# Tuning a minibinder against an Elsinoaceae LCCL domain-containing protein

Target, an LCCL domain-containing protein from Elsinoaceae: MAVPAGTSVRQLGTLPGSFEFNKKLSDSDDKMLDLQGIGWIMRQAIKHSGVTLNIHSKTDDKGVFHLDIEQIASGGYKNWEYRPMDWEVQQKEDGAYGQIKLKSRFVDASEIGNGFLKNGFSGEVINTYSESVGLKGDQWQADQVWGIETVDGGPHYTRHIHFTRGNEVLDIRKVYDFKPTA

Starting binder: MDEAVLEVLELWKKIAEEVYRYIKENPDPDPEEVLEILEELRDFMRKNIKSVKEQLEEEEEEQ

The predicted pose of the binder on its target:
């Protein structure tokens, strides 16, 4: 379902409900996952799983806005994404992706230079950048814009991903459905 | 407990069907590639079992 009209990206963590990945409206991420080193079995598991995001937000003692995102998939998988919106590089060990560096911020969509990343958005969006660390051969890079855009006649939470590894370049849009608390 | 186990079993059934189809539709599969898929499946199943065990332990601690 769509989010309520007028929902901003700052409200993603306060809406009463969750977000479910919409496979039908989304681009396949299978090749990106392969290039990120995710094995064939796990990619089959992802294809057959639902993915739910539980999004929370807070402002810390220093005034920094945080998005805390719980990602839930079939088979008992849970993963937490902790994103301070301060554009400061963090490095973490991710169970699926290995060592990564990431940073996140709020920006106006007009400041996004990449046409695919900003297409469909207006006003404030989330920009998040990540890259692999320490892989043999090329590292991958993923530049993302998360926002609210019109899909299928209504506002939806989406993520646009510009992914690179070596000579591979992929543009992927992921669409999420809002599931309000009953 | 039964719901968590059944969810994992349903996922394993679907993955097993994908593995079977991959091998059956490939008339001359590379044995090393097939072995790698099977070893990855083993590791995936171990992670699923670990997740079920952690779920069970959390339920016991809350009681």
């Amino acid at each position: 379902m769509a989010v309520p009209a007028g929902t901003s990206v700052r409200q993603l963590g306060t809406l009463p409900g969750s977000f479910e990945f919409n496979k039908k409206l989304s681009d396949s991420d299978d090749k990106m996952l392969d290039l990120q080193g995710i094995g064939w079995i796990m990619r089959q598991a992802i294809k057959h799983s639902g993915v739910t995001l539980n999004i929370h937000s807070k402002t810390d003692d220093k005034g920094v806005f945080h998005l805390d995102i719980e990602q839930i998939a079939s088979g008992g998988y849970k993963n937490w994404e902790y994103r301070p919106m301060d554009w400061e590089v963090q490095q973490k060990e991710d169970g699926a992706y290995g060592q990564i560096k990431l940073k996140s911020r709020f920006v106006d969509a007009s400041e996004i230079g990449n046409g695919f990343l900003k297409n469909g958005f207006s006003g404030e969006v989330i920009n998040t950048y990540s890259e692999s660390v320490g892989l043999k051969g090329d590292q991958w890079q993923a530049d993302q814009v998360w926002g609210i855009e019109t899909v299928d006649g209504g506002p939806h939470y989406t993520r646009h991903i510009h992914f690179t590894r070596g000579n591979e370049v992929l543009d992927i849009r992921k669409v999420y459905d809002f599931k309000p608390t009953a | 407990m039964d719901e968590a186990v059944l969810e994992v079993l349903e996922l394993w059934k679907k993955i097993a069907e994908e593995v079977y189809r991959y091998i059956k539709e490939n008339p001359d599969p590379d044995p090393e590639e097939v072995l790698e898929i099977l070893e990855e499946l083993r590791d995936f199943m171990r992670k699923n079992i670990k997740s079920v065990k952690e779920q069970l332990e959390e339920e016991e601690e809350e009681q």

All structures and effects on binding here are computed predictions, not measurements.

## 1. Y22K

Binder Y22, in helix 1, rests against target W40. Is Y22K worth synthesizing for tighter predicted binding?

Yes, likely worth it, and it becomes the incumbent. K22 still meets W40, perhaps laying its flexible chain along the ring, and binder I15 gains target Q44.

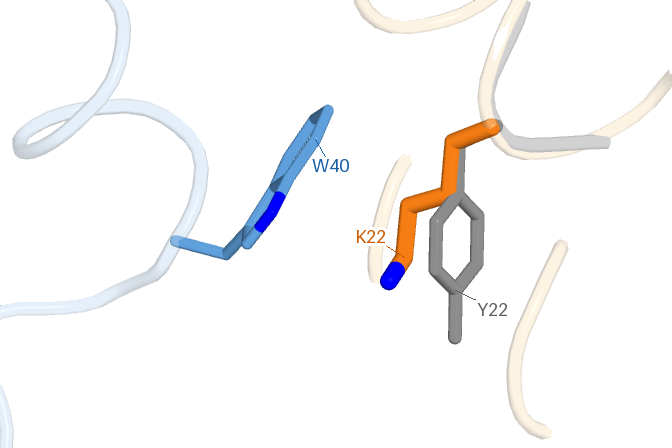
Y22K beside target W40, with the old side chain gray, the new orange and the target blue. The close-ups each come from a single predicted structure, whose polar contacts are dashed; the text counts only contacts that most of the models share.

## 2. L11K+K14R+E18D+K22Y

In helix 1, L11 touches target A45, K14 touches H48, E18 meets W40 and Q44 and hydrogen-bonds to H48, and K22 touches W40. Is the target predicted to bind less tightly after these mutations?

Yes, far less tightly. The mutant cannot be placed reliably. Burying lysine against A45 may hurt, but no mutation is isolated.

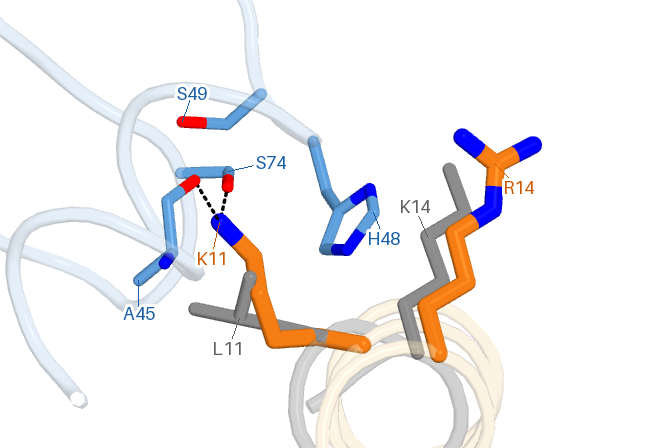
L11K and K14R near target A45, H48, S49 and S74.

## 3. K22P+E40D+L41F+K47Y

Binder K22 touches target W40. In helix 2, E40 and L41 touch target I41, while K47 has no stable partner. Does this set cost any predicted binding?

Yes, a great deal. No dependable complex emerges. Proline may disrupt helix 1, and phenylalanine may crowd target I41.

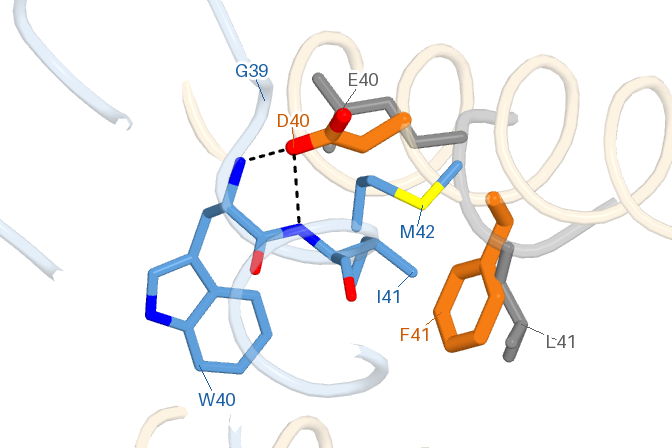
E40D and L41F near target G39, W40, I41 and M42.

## 4. V19M+E40N+L41H+F44I

Binder V19 touches target W40; binder E40, L41 and F44 surround target I41, with F44 also reaching M42 and A45. Do predictions justify making this mutant?

No, it probably binds far worse. Its placement is uncertain. A polar histidine and the loss of phenylalanine plausibly spoil the hydrophobic fit.

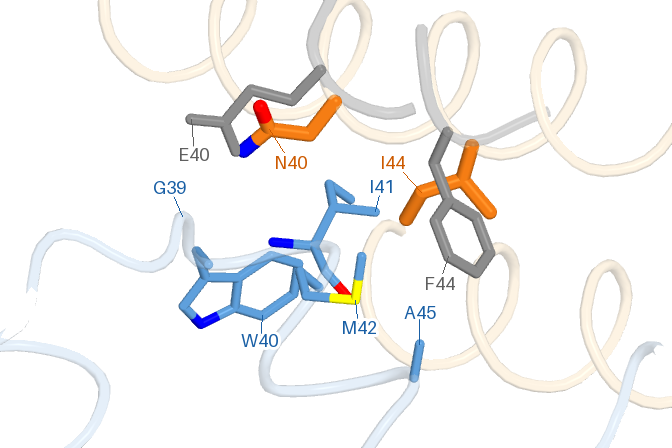
F44I and E40N overlaid on the earlier pose, near target G39, W40, I41, M42 and A45.

## 5. K14N+I15V+E18D+S51N

Binder K14 touches target H48, and I15 touches I41, Q44 and A45. E18 meets W40 and Q44 and hydrogen-bonds to H48; S51, in helix 2, grazes G75 and G76. Is weaker binding expected?

No, tighter binding is predicted, and this becomes the incumbent. N14 and V15 keep their partners, while D18 leaves W40 but retains the hydrogen bond. N51 hydrogen-bonds to the backbone of G75 and G76, and binder E7 and F44 gain target S74 and Y77, respectively. Anchoring the exposed glycine backbone may help, though credit cannot be divided.

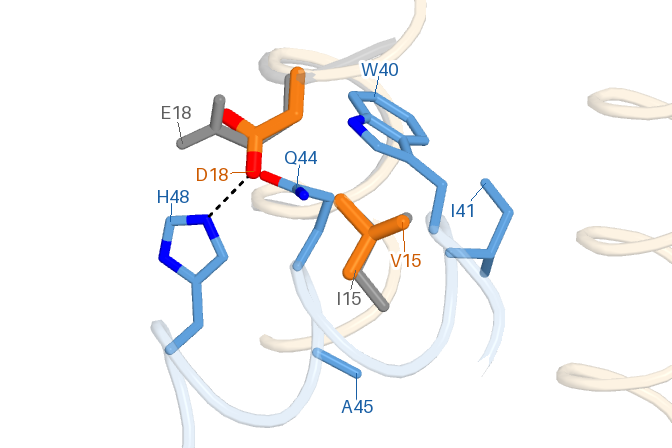
I15V and E18D near target W40, I41, Q44, A45 and H48.

## 6. Q55S

Binder Q55, in helix 2, only brushes target G76. Does Q55S cost anything in predicted binding?

No cost; modelled binding holds, and the incumbent stays. Serine loses that faint contact, which apparently matters little.

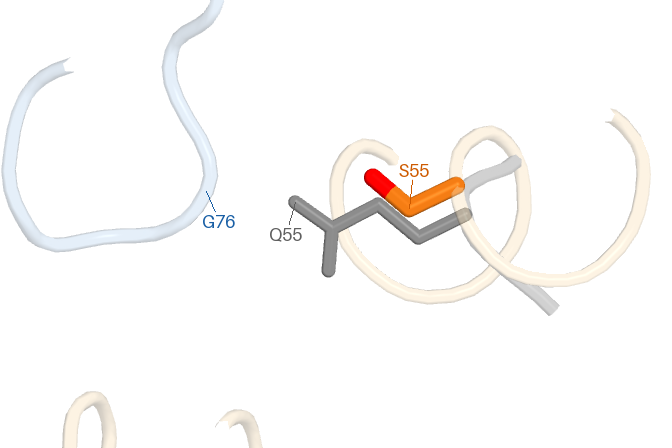
Q55S near target G76.

## 7. D18Q

Binder D18 touches target Q44 and hydrogen-bonds to H48. Is D18Q worth synthesizing for tighter predicted binding?

No, it probably binds worse. Glutamine touches both residues but loses the hydrogen bond, suggesting that histidine prefers a carboxylate partner here.

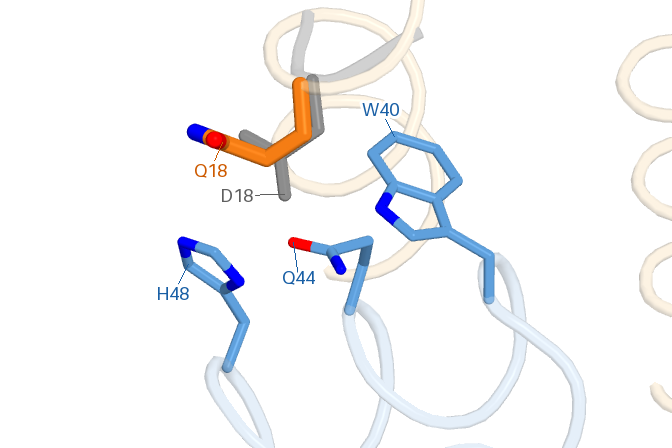
D18Q near target W40, Q44 and H48.

## 8. E58R

Binder E58, late in helix 2, has no persistent target contact. Is the target predicted to bind less tightly after E58R?

No, about equally tightly, so the incumbent stays. Arginine finds no partner either, which may explain why reversing the charge is tolerated.

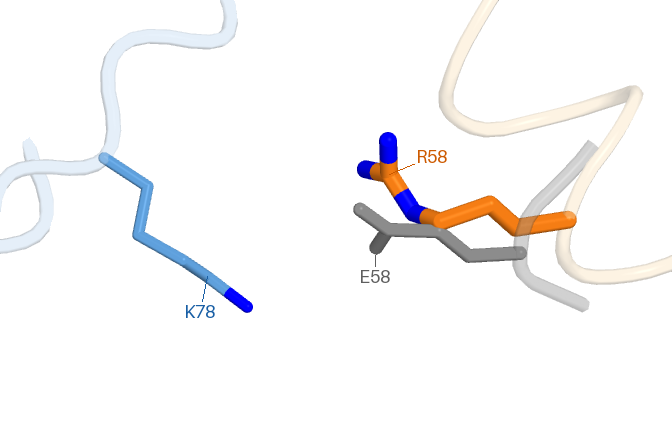
E58R near target K78.

## 9. E32D+I37L+N48T

In helix 2, E32 has no regular partner, I37 touches target W40 and I41, and N48 hydrogen-bonds to the G75 backbone. Do these mutations cost predicted binding?

No, the mutant gains modelled binding and becomes the incumbent. D32 remains unengaged, L37 keeps both partners, and T48 nestles against G75 and Y77. Binder E7 gains a hydrogen bond to the G75 backbone, while N51 loses its bond to G76. Better packing may contribute, but no mutation is isolated.

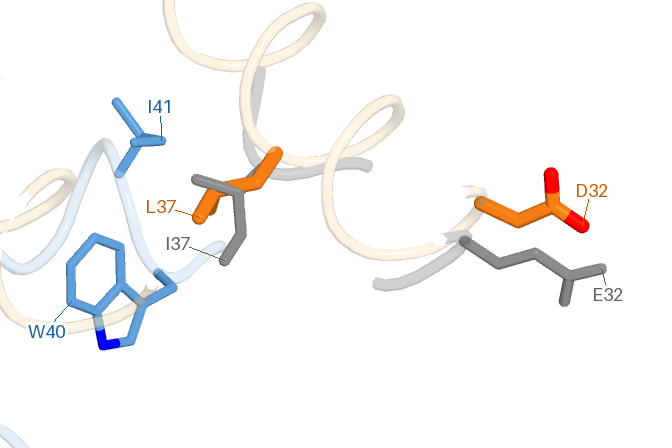
I37L and E32D, with target W40 and I41.

## 10. L37G+E40N+F44M

Binder L37 touches target W40 and I41. Binder E40 meets G39 and hydrogen-bonds to the backbone of target W40 and I41, while F44 covers I41, M42, A45 and Y77. Do predictions make this mutant worth synthesizing?

No, it probably binds far worse. No trustworthy arrangement appears. Glycine removes packing and may loosen the helix, while asparagine lacks the charge that suits backbone NH groups at the start of the target's helix.

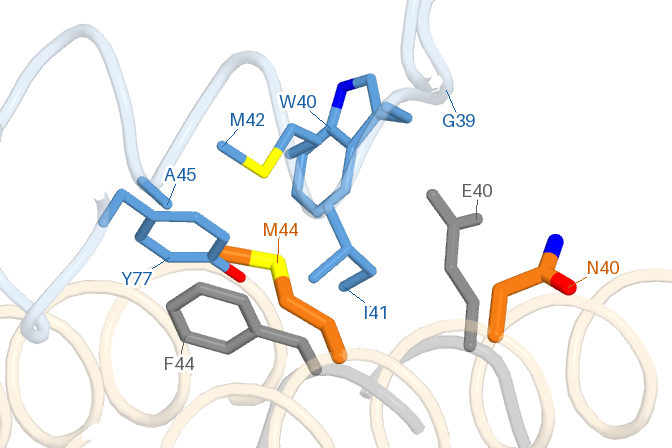
F44M and E40N overlaid on the earlier pose, near target G39, W40, I41, M42, A45 and Y77.

## 11. E7K+E40L+F44W+E58Y

Binder E7 touches target S74 and hydrogen-bonds to G75, and E40 bonds to the target's W40 and I41 backbone. F44 covers I41, M42, A45 and Y77; E58 now forms a salt bridge with K78. Is looser binding expected?

Yes, far looser in the prediction. K7 and Y58 disengage, L40 merely skims target I41, and W44 keeps only I41 and A45. Losing three polar anchors together is a likely cause.

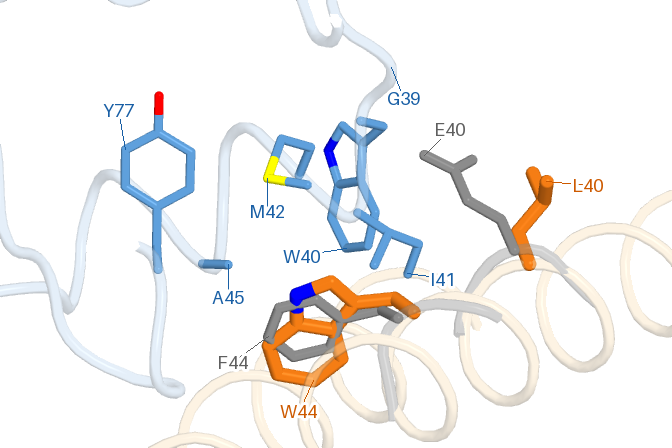
F44W and E40L near target G39, W40, I41, M42, A45 and Y77.

## 12. V15N+D18N+K22R

Binder V15 sits against target I41, Q44 and A45, D18 touches Q44 and hydrogen-bonds to H48, and K22 touches W40. Is there a predicted cost to binding?

Yes, modelled binding weakens. N15 hardly reaches its partners, N18 meets W40 and Q44 without the H48 bond, and R22 stays on W40. Binder L11 and V19 lose A45 and W40, respectively. Neutral amides probably suit neither the hydrophobic patch nor the histidine.

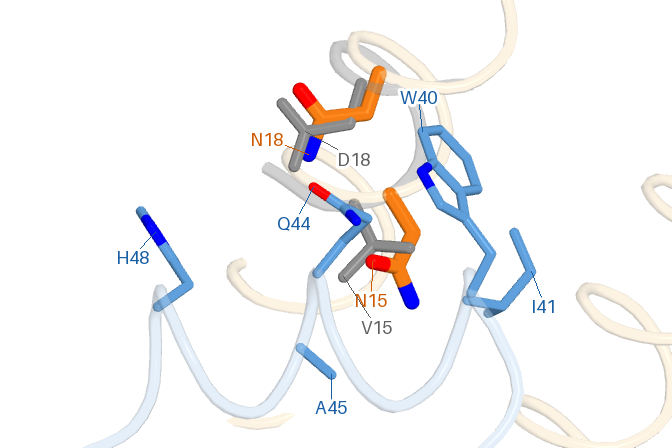
V15N and D18N near target W40, I41, Q44, A45 and H48.

## 13. D18T

Binder D18 lies against target Q44 and hydrogen-bonds to H48. Is D18T worth making for tighter predicted binding?

No, it probably binds worse. Threonine only grazes W40, Q44 and H48, and binder V19 loses W40. Like glutamine and asparagine, it forfeits the hydrogen bond, again pointing to the carboxylate.

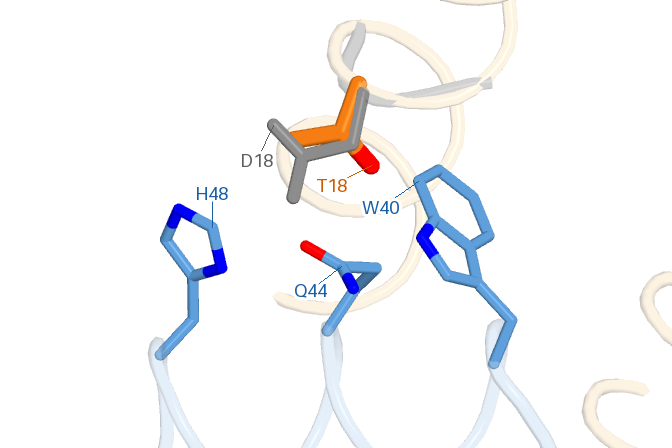
D18T near target W40, Q44 and H48.

## 14. L11Y+K22Y+K47V+N51H

Binder L11 touches target A45 and H48, K22 touches W40, and K47 touches Y77; N51 meets G76 and hydrogen-bonds to G75. Is the target predicted to bind less tightly afterward?

Yes, far less tightly. The binder's position becomes unreliable. Tyrosine may be too bulky at 11, and histidine may miss the backbone bond, but the cause is unresolved.

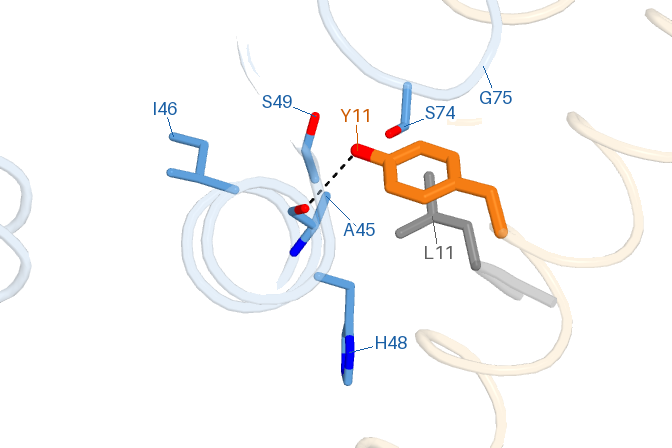
L11Y near target A45, I46, H48, S49, S74 and G75.

## 15. E36D

Binder E36, in helix 2, makes no lasting target contact. Does E36D cost any predicted binding?

No cost; modelled binding holds, and the incumbent stays. Aspartate is likewise unengaged, so the shortening probably leaves the interface alone.

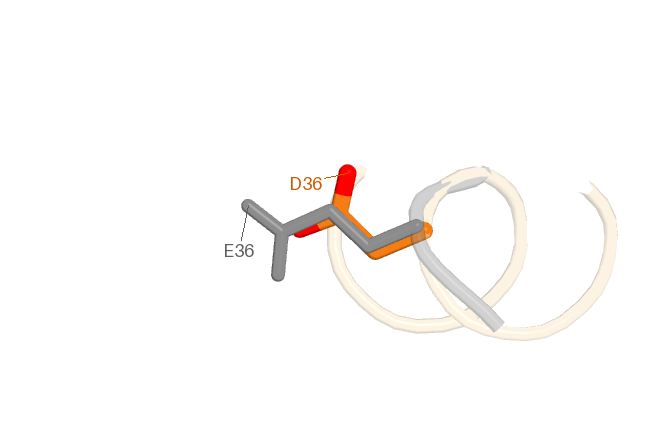
E36D, with no target residue close enough to draw.

## What the predictions favor

The best design is mutant 9, carrying K14N+I15V+E18D+Y22K+E32D+I37L+N48T+S51N. Its interface is confidently modelled, and its predicted binding far exceeds the start's.

Final binder: MDEAVLEVLELWKNVAEDVYRKIKENPDPDPDEVLELLEELRDFMRKTIKNVKEQLEEEEEEQ

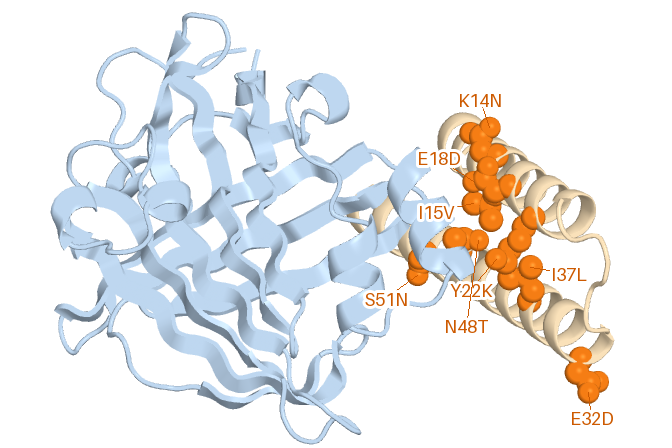
The final complex, target pale blue and binder pale orange, with mutated side chains as orange spheres.

The predictions favor covering the target's W40–A45 helical patch with aliphatic binder residues L11, V15, V19, L37 and L41, plus aromatic F44. Lysine beats tyrosine at 22. Around this core, they favor carboxylates: D18 for target H48, E40 for the W40 and I41 backbone, and E7 for G75. Small polar T48 and N51 suit the target's G75–Y77 stretch.

They disfavor neutral replacements for D18 and, on evidence from combined mutations only, polar or resized core residues and replacing E40. Binder positions 36, 55 and 58 tolerate the single changes tried, although 58 is tested alone only before its salt bridge appears.